A minibinder against an Actinomycetota antitoxin-domain protein

The target was an antitoxin Xre/MbcA/ParS-like toxin-binding domain-containing protein from Actinomycetota: MTPAPPPPEGRLLVGPFLTEREFERRVHAPRGSVRDHAFLLRIDGLLSLEPVYPVFQLDGDVVRADMAWLVTLLKKTMSDLDACDWVYRHSDSLAGLTPIEWLNRSLSLEEAARAIPHG

The starting binder had 87 residues: PNKDEYVRIVRKYLKDFDNYEFLSANDEGVVLLIKSDDMDEAEREAVRMLEVVRRKARRDGLGFLVDIRVVDEDGEGVNFILRLEAR

Backbone model:
């Protein structure tokens, strides 16, 4: 008998997310210019009728360079939704921190990249 | 479960909340809508609602998605998404 694993510590919720138009307005980008980039997470085809973009990839009104770099690596091996999920989950490889906590503390970006699951 | 069952389940789980409506549903889950003139409170309420759904769905061993769209009077806002794995 294996006990159920505890829920991921810290965050059980994923969000907030902006619609594509809201994201464009936030980053001062032309309409249609934010879709289909390897460095941005964009969740399309989920329950929502329109694509959504996680706010954690922004610092105010600017796309974070550290997250953008890490996202290009994540998207080589997983979907945008799975990448969002990974960013919120605690990782033993990151001393129990989530990837977003790790980056927010300005810890090694290379170490975060090494923590990416390889399936 | 199918979309009609997810709607029934989520309505039951959220019986103590009256600030939302169902926007859509499919075989993966449901989308809820909260319209508010106090966005900070509405976002906090959305998070509370997702915590309730998470607790009850995990108790029941159910996996599905819940998206809560929170908007102001102009239709601007944010989404919060809960992703659960079935047991």
């Amino acid at each position: 008998m294996t006990p159920a694993p505890p829920p991921p510590e810290g965050r059980l919720l994923v969000g907030p997310f902006l619609t594509e138009r809201e994201f464009e307005r936030r980053v001062h980008a032309p309409r249609g210019s934010v879709r289909d980039h390897a460095f941005l997470l964009r969740i399309d085809g989920l329950l929502s009728l329109e694509p959504v973009y996680p706010v954690f990839q922004l610092d105010g009104d600017v796309v974070r360079a550290d997250m953008a770099w890490l996202v290009t690596l994540l998207k080589k091996t997983m979907s945008d939704l799975d990448a969002c999920d990974w960013v919120y989950r605690h990782s033993d490889s990151l001393a129990g921190l989530t990837p977003i906590e790790w980056l927010n503390r300005s810890l090694s970006l290379e170490e975060a990249a090494r923590a990416i699951p390889h399936g | 479960p199918n979309k009609d069952e997810y709607v029934r389940i989520v309505r039951k789980y959220l019986k103590d909340f009256d600030n939302y409506e169902f926007l859509s549903a499919n075989d993966e889950g449901v989308v809820l809508l909260i319209k508010s003139d106090d966005m900070d409170e509405a976002e906090r309420e959305a998070v509370r609602m997702l915590e309730v759904v998470r607790r009850k769905a995990r108790r029941d061993g159910l996996g599905f998605l819940v998206d809560i769209r929170v908007v102001d009077e102009d239709g601007e806002g944010v989404n919060f998404i809960l992703r659960l794995e079935a047991r």

The site centred on the target's Leu12 to Phe17, where the binder's fourth strand made backbone hydrogen bonds to Val14 and Phe17. Nearby, the target's Leu46 and Leu47 offered a hydrophobic loop, while its Glu22, Arg25 and Asp82 formed salt bridges with the binder's Arg69, Glu76 and Arg83, respectively. All structures and binding effects described here were computed rather than measured.

The first mutant had arginine in place of the binder's Glu76, and predicted binding deteriorated sharply. The loop glutamate had lain near the target's Glu22 and paired with its Arg25. Reversing the charge probably turned that pairing into repulsion, though the mutant could not be placed reliably on the target.

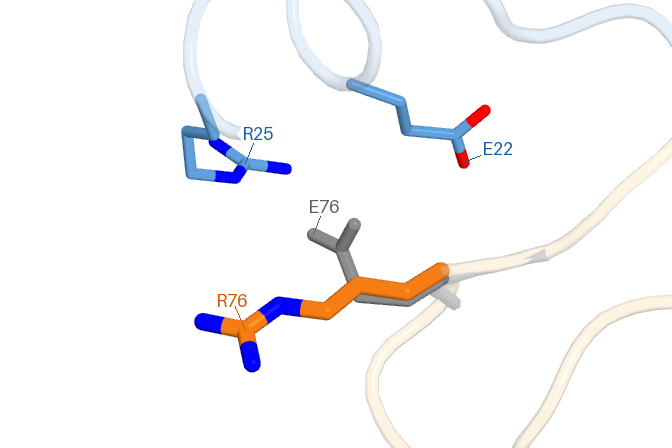
Arginine (orange) in place of Glu76 (gray), overlaid on the earlier pose, with the target's Glu22 and Arg25 in blue. The close-ups each come from a single predicted structure, whose polar contacts are dashed; the description keeps to bonds found in a majority of the models.

With leucine in place of Asn79 on the binder's fourth strand, predicted affinity decreased relative to the start. The backbone bond to the target's Phe17 survived. Elsewhere, binder Arg58 gained contact with target Glu9 and binder Arg83 lost its salt bridge to Asp82, but nothing local explained the decline.

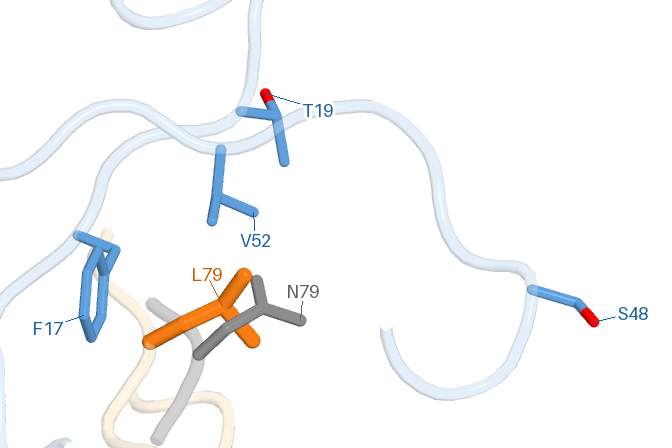
Leucine in place of Asn79, with the target's Phe17, Thr19 and Val52.

Next came tryptophan in place of Arg58 on the binder's second helix, which improved predicted binding. Neither side chain touched the target consistently, so the contacts did not explain the gain. This mutant became the best design so far, and the mutation was carried forward.

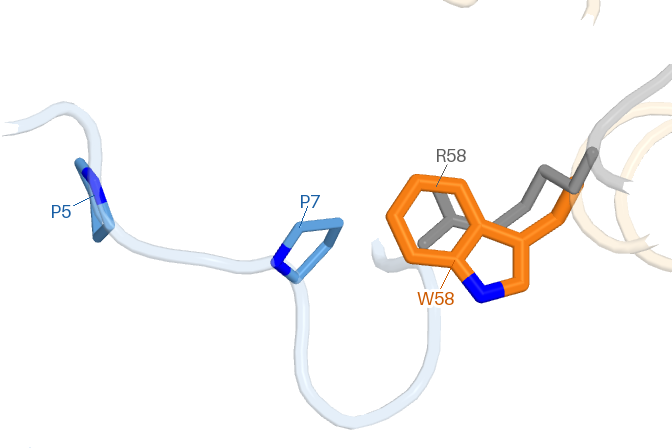
Tryptophan in place of Arg58, with the target's Pro5 and Pro7.

Tyrosine in place of Arg54, on the same helix, left modelled binding essentially unchanged and was not kept. The arginine had only grazed the target's Glu9. The ring rested on the target's Leu12, while binder Ile81 lost touch with Leu13, perhaps an even exchange.

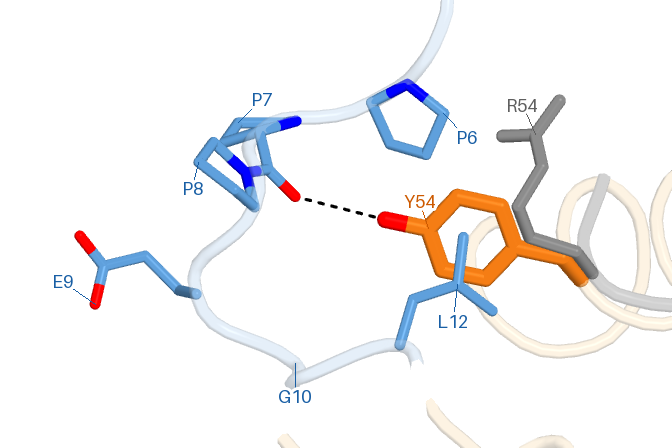
Tyrosine in place of Arg54, with the target's Glu9 and Leu12.

For methionine in place of Leu65 on the binder's third strand, the prediction was steady binding. Both side chains lay against the target's Leu46 and Leu47, suggesting that either hydrophobic shape would serve. Binder Val31 and Ile81 lost contact with target Leu49 and Leu13, respectively, at no evident cost. Leucine stayed.

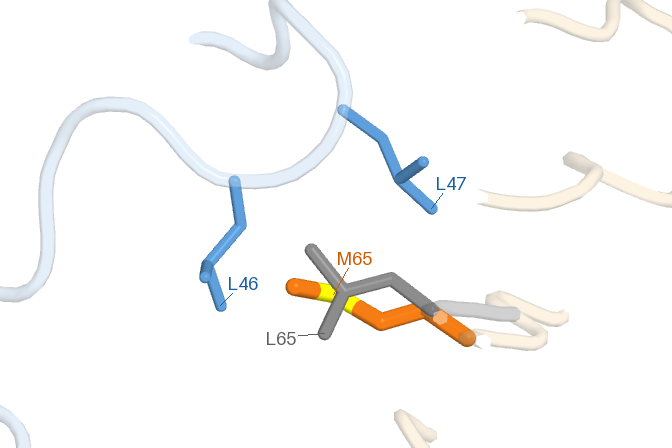
Methionine in place of Leu65, with the target's Leu46 and Leu47.

With tyrosine in place of the binder's Asn79, computed binding strength shrank greatly. The asparagine's backbone had bonded to the target's Phe17, but the mutant gave no trustworthy pose. The ring may have been hard to accommodate in these surroundings.

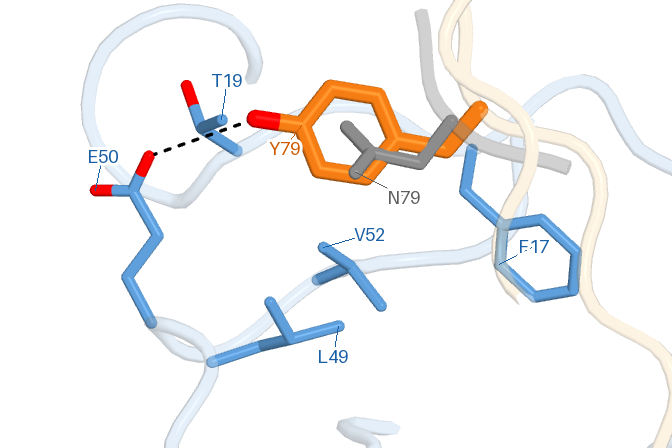
Tyrosine in place of Asn79, with the target's Phe17, Leu49 and Glu50.

Valine was tried in place of Ile81 on the binder's fourth strand, and predicted binding deteriorated. Isoleucine had touched the target's Leu13, Phe17 and Leu46. Valine kept the latter two and the backbone bond to Val14 but, being one carbon smaller, probably filled this hydrophobic patch less well.

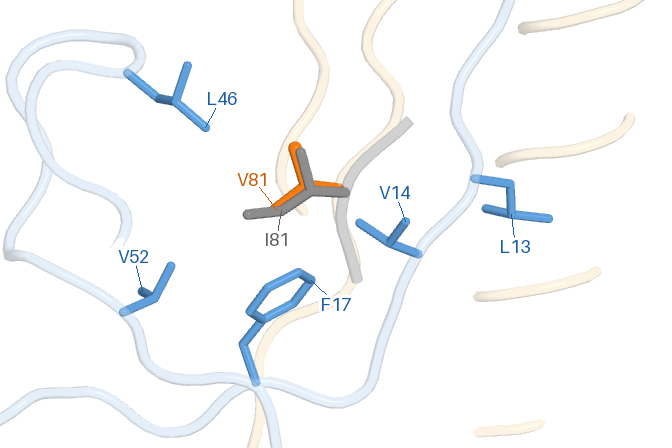
Valine in place of Ile81, with the target's Leu13, Phe17 and Leu46.

With lysine in place of the same Ile81, predicted affinity fell far below that of the best design so far. Lysine kept the backbone bond and lay against the target's Leu13, Phe17 and Val52, but left Leu46. The likely cost was burying a charge among nonpolar side chains.

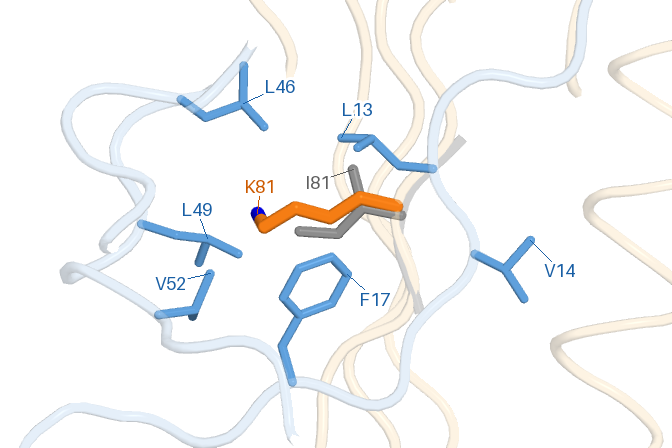
Lysine in place of Ile81, with the target's Leu13, Phe17 and Val52.

Then came tyrosine in place of Gly77, in the loop before the binder's fourth strand, which greatly worsened modelled binding. The ring leaned on the target's Thr19 and Glu22, but Glu22 lost both its hydrogen bond to the binder's backbone and its salt bridge with Arg69. The new packing apparently could not compensate.

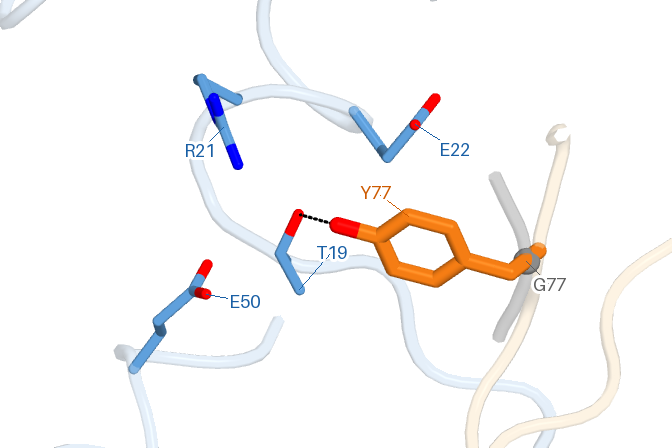
Tyrosine in place of Gly77, with the target's Thr19 and Glu22.

Asparagine in place of Gly77 weakened predicted binding, though less severely. The backbone bond to the target's Glu22 remained, yet the bridge from binder Arg69 was again lost. Together, the two mutants suggested that a side chain here disturbed the arrangement around Glu22.

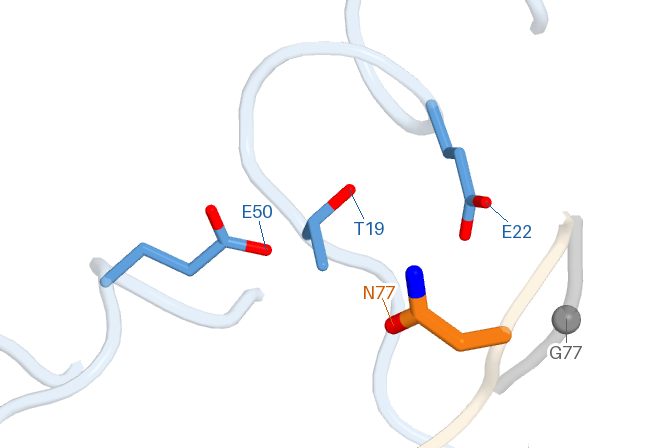
Asparagine in place of Gly77, with the target's Thr19, Glu22 and Glu50.

For isoleucine in place of Leu84 on the binder's fourth strand, the computed verdict was little change. Neither isomer made lasting contact with the target, and leucine was retained.

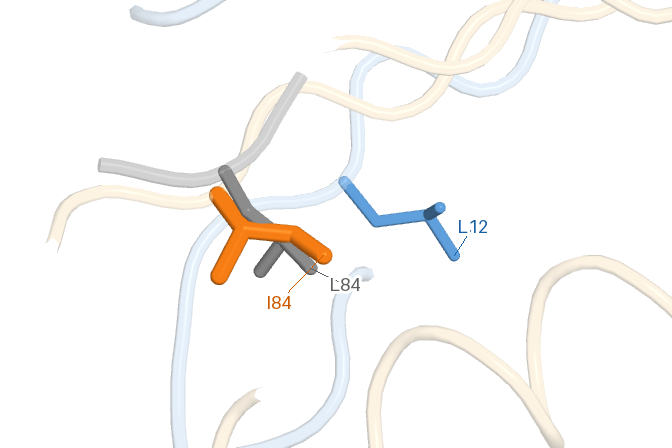
Isoleucine in place of Leu84, with the target's Leu12.

With lysine in place of the binder's Leu65, expected binding strength dropped steeply. No dependable pose emerged, but the target's Leu46 and Leu47, which had accepted leucine or methionine, presumably made poor neighbours for a charge.

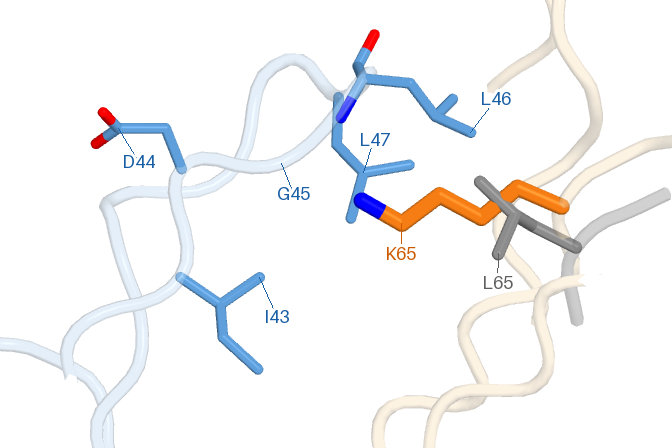
Lysine in place of Leu65, with the target's Leu46 and Leu47.

Alanine was tried in place of Asp67 on the binder's third strand, and predicted binding improved. The aspartate had pressed against the target's Leu49, whereas alanine only brushed Leu47 and Leu49. The binder's Glu28 also gained a hydrogen bond to the backbone of Leu47. Removing a carboxylate plausibly let this hydrophobic loop settle more comfortably. Ala67 joined Trp58 in the best design so far.

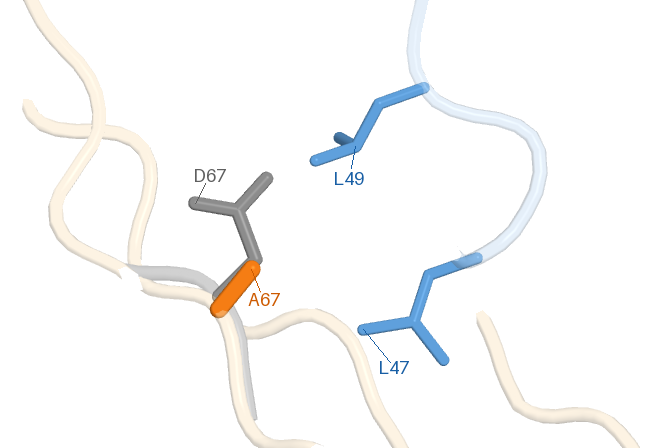
Alanine in place of Asp67, with the target's Leu47 and Leu49.

With phenylalanine in place of Arg83 on the binder's fourth strand, modelled affinity decreased. Arginine had made a backbone bond to the target's Leu12, lain against its Leu12, Leu13 and Leu81, and paired with its Asp82. Phenylalanine touched only the target's Arg11, and binder Gly77 lost its bond to Glu22. The position seemed to suit a long, flexible chain with a positive tip.

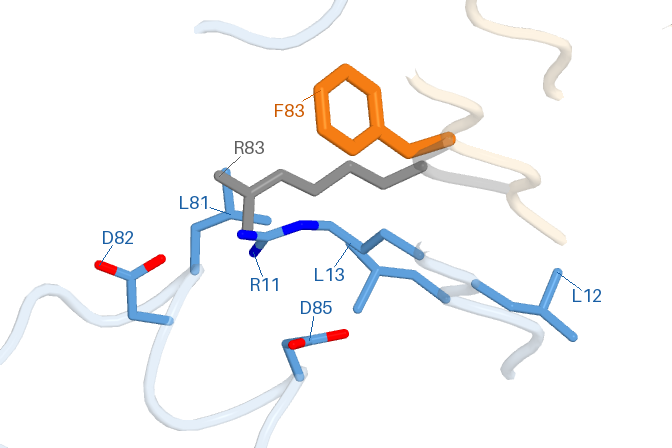
Phenylalanine in place of Arg83, with the target's Arg11, Leu81 and Asp82.

Tyrosine in place of the binder's Asn79, now tried alongside Ala67, improved predicted binding and was carried forward. It preserved the backbone bond to the target's Phe17, added packing against Thr19, Leu49 and Val52, and hydrogen-bonded to Glu50. Only position 67 distinguished this mutant from the earlier Tyr79 mutant that had fared so badly. Since Asp67 had also touched the target's Leu49, its removal may have made room for the ring.

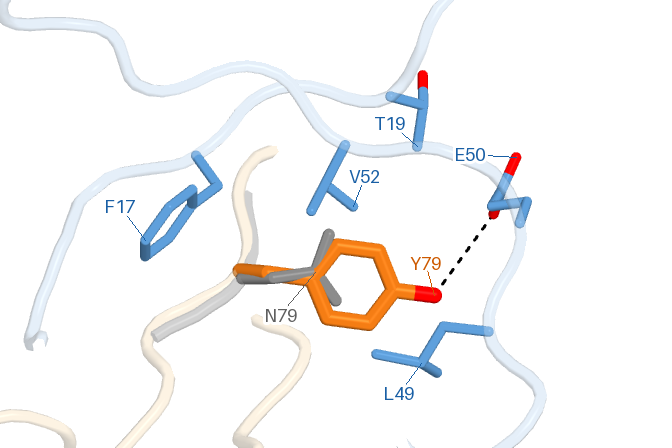
Tyrosine in place of Asn79, with the target's Thr19, Leu49, Glu50 and Val52.

Valine in place of the binder's Ile81, repeated on this new background, weakened computed binding. Both residues bonded to the target's Val14 and touched Phe17 and Leu46, although binder Arg54 lost a hydrogen bond to the backbone of target Glu9. Looser packing remained a plausible cause, but the local contacts did not show it.

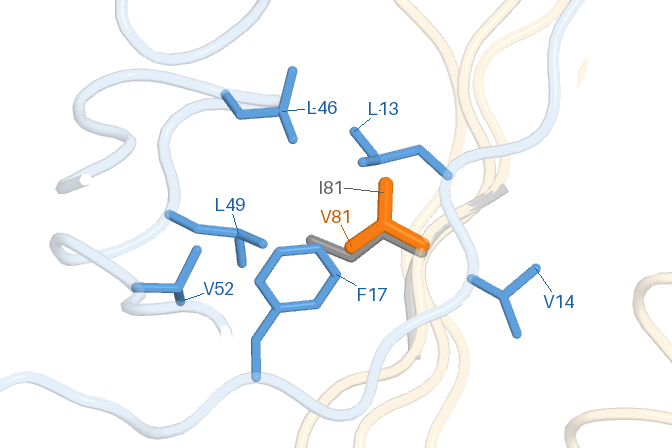
Valine in place of Ile81, with the target's Val14, Phe17 and Leu46.

For tyrosine in place of the binder's Trp58, predicted binding held steady. By now the tryptophan lay against the target's Glu9 and Gly10. Tyrosine gave up Gly10 but both touched and hydrogen-bonded to Glu9, apparently a fair trade. Tryptophan stayed.

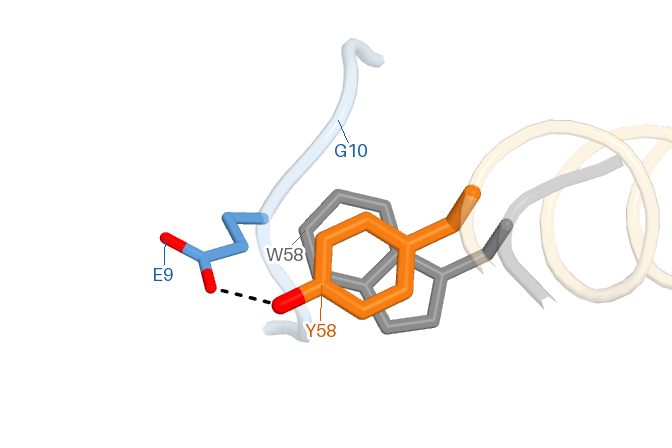
Tyrosine in place of Trp58, with the target's Glu9 and Gly10.

The best design overall carried Trp58, Ala67 and Tyr79, had a confidently modelled interface, and was predicted to bind far better than the start: PNKDEYVRIVRKYLKDFDNYEFLSANDEGVVLLIKSDDMDEAEREAVRMLEVVRRKAWRDGLGFLVAIRVVDEDGEGVYFILRLEAR

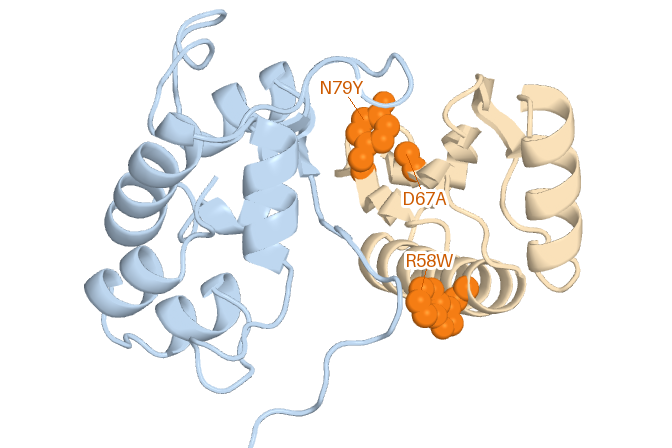
The final complex, with the target pale blue, the binder pale orange and the changed side chains as orange spheres.

Against this target, the predictions favored a binder strand whose backbone paired with the target's Leu12, Val14 and Phe17. Along that strand they preferred arginine at 83, near the target's Asp82 and Asp85, isoleucine at 81, and tyrosine at 79, provided that 67 was alanine rather than aspartate. The target's Leu46, Leu47 and Leu49 were best met by nonpolar binder residues, with leucine or methionine at 65 and a small side chain at 67. The binder's Arg69, Gly77 and Glu76 complemented the target's Glu22 and Arg25, and either tryptophan or tyrosine served at binder position 58.

The predictions disfavored lysine at binder positions 65 and 81, a shorter side chain at 81, charge reversal at 76, added bulk at 77, leucine at 79 and phenylalanine at 83. They also suggested that a rejected mutation can deserve another try once its surroundings have changed.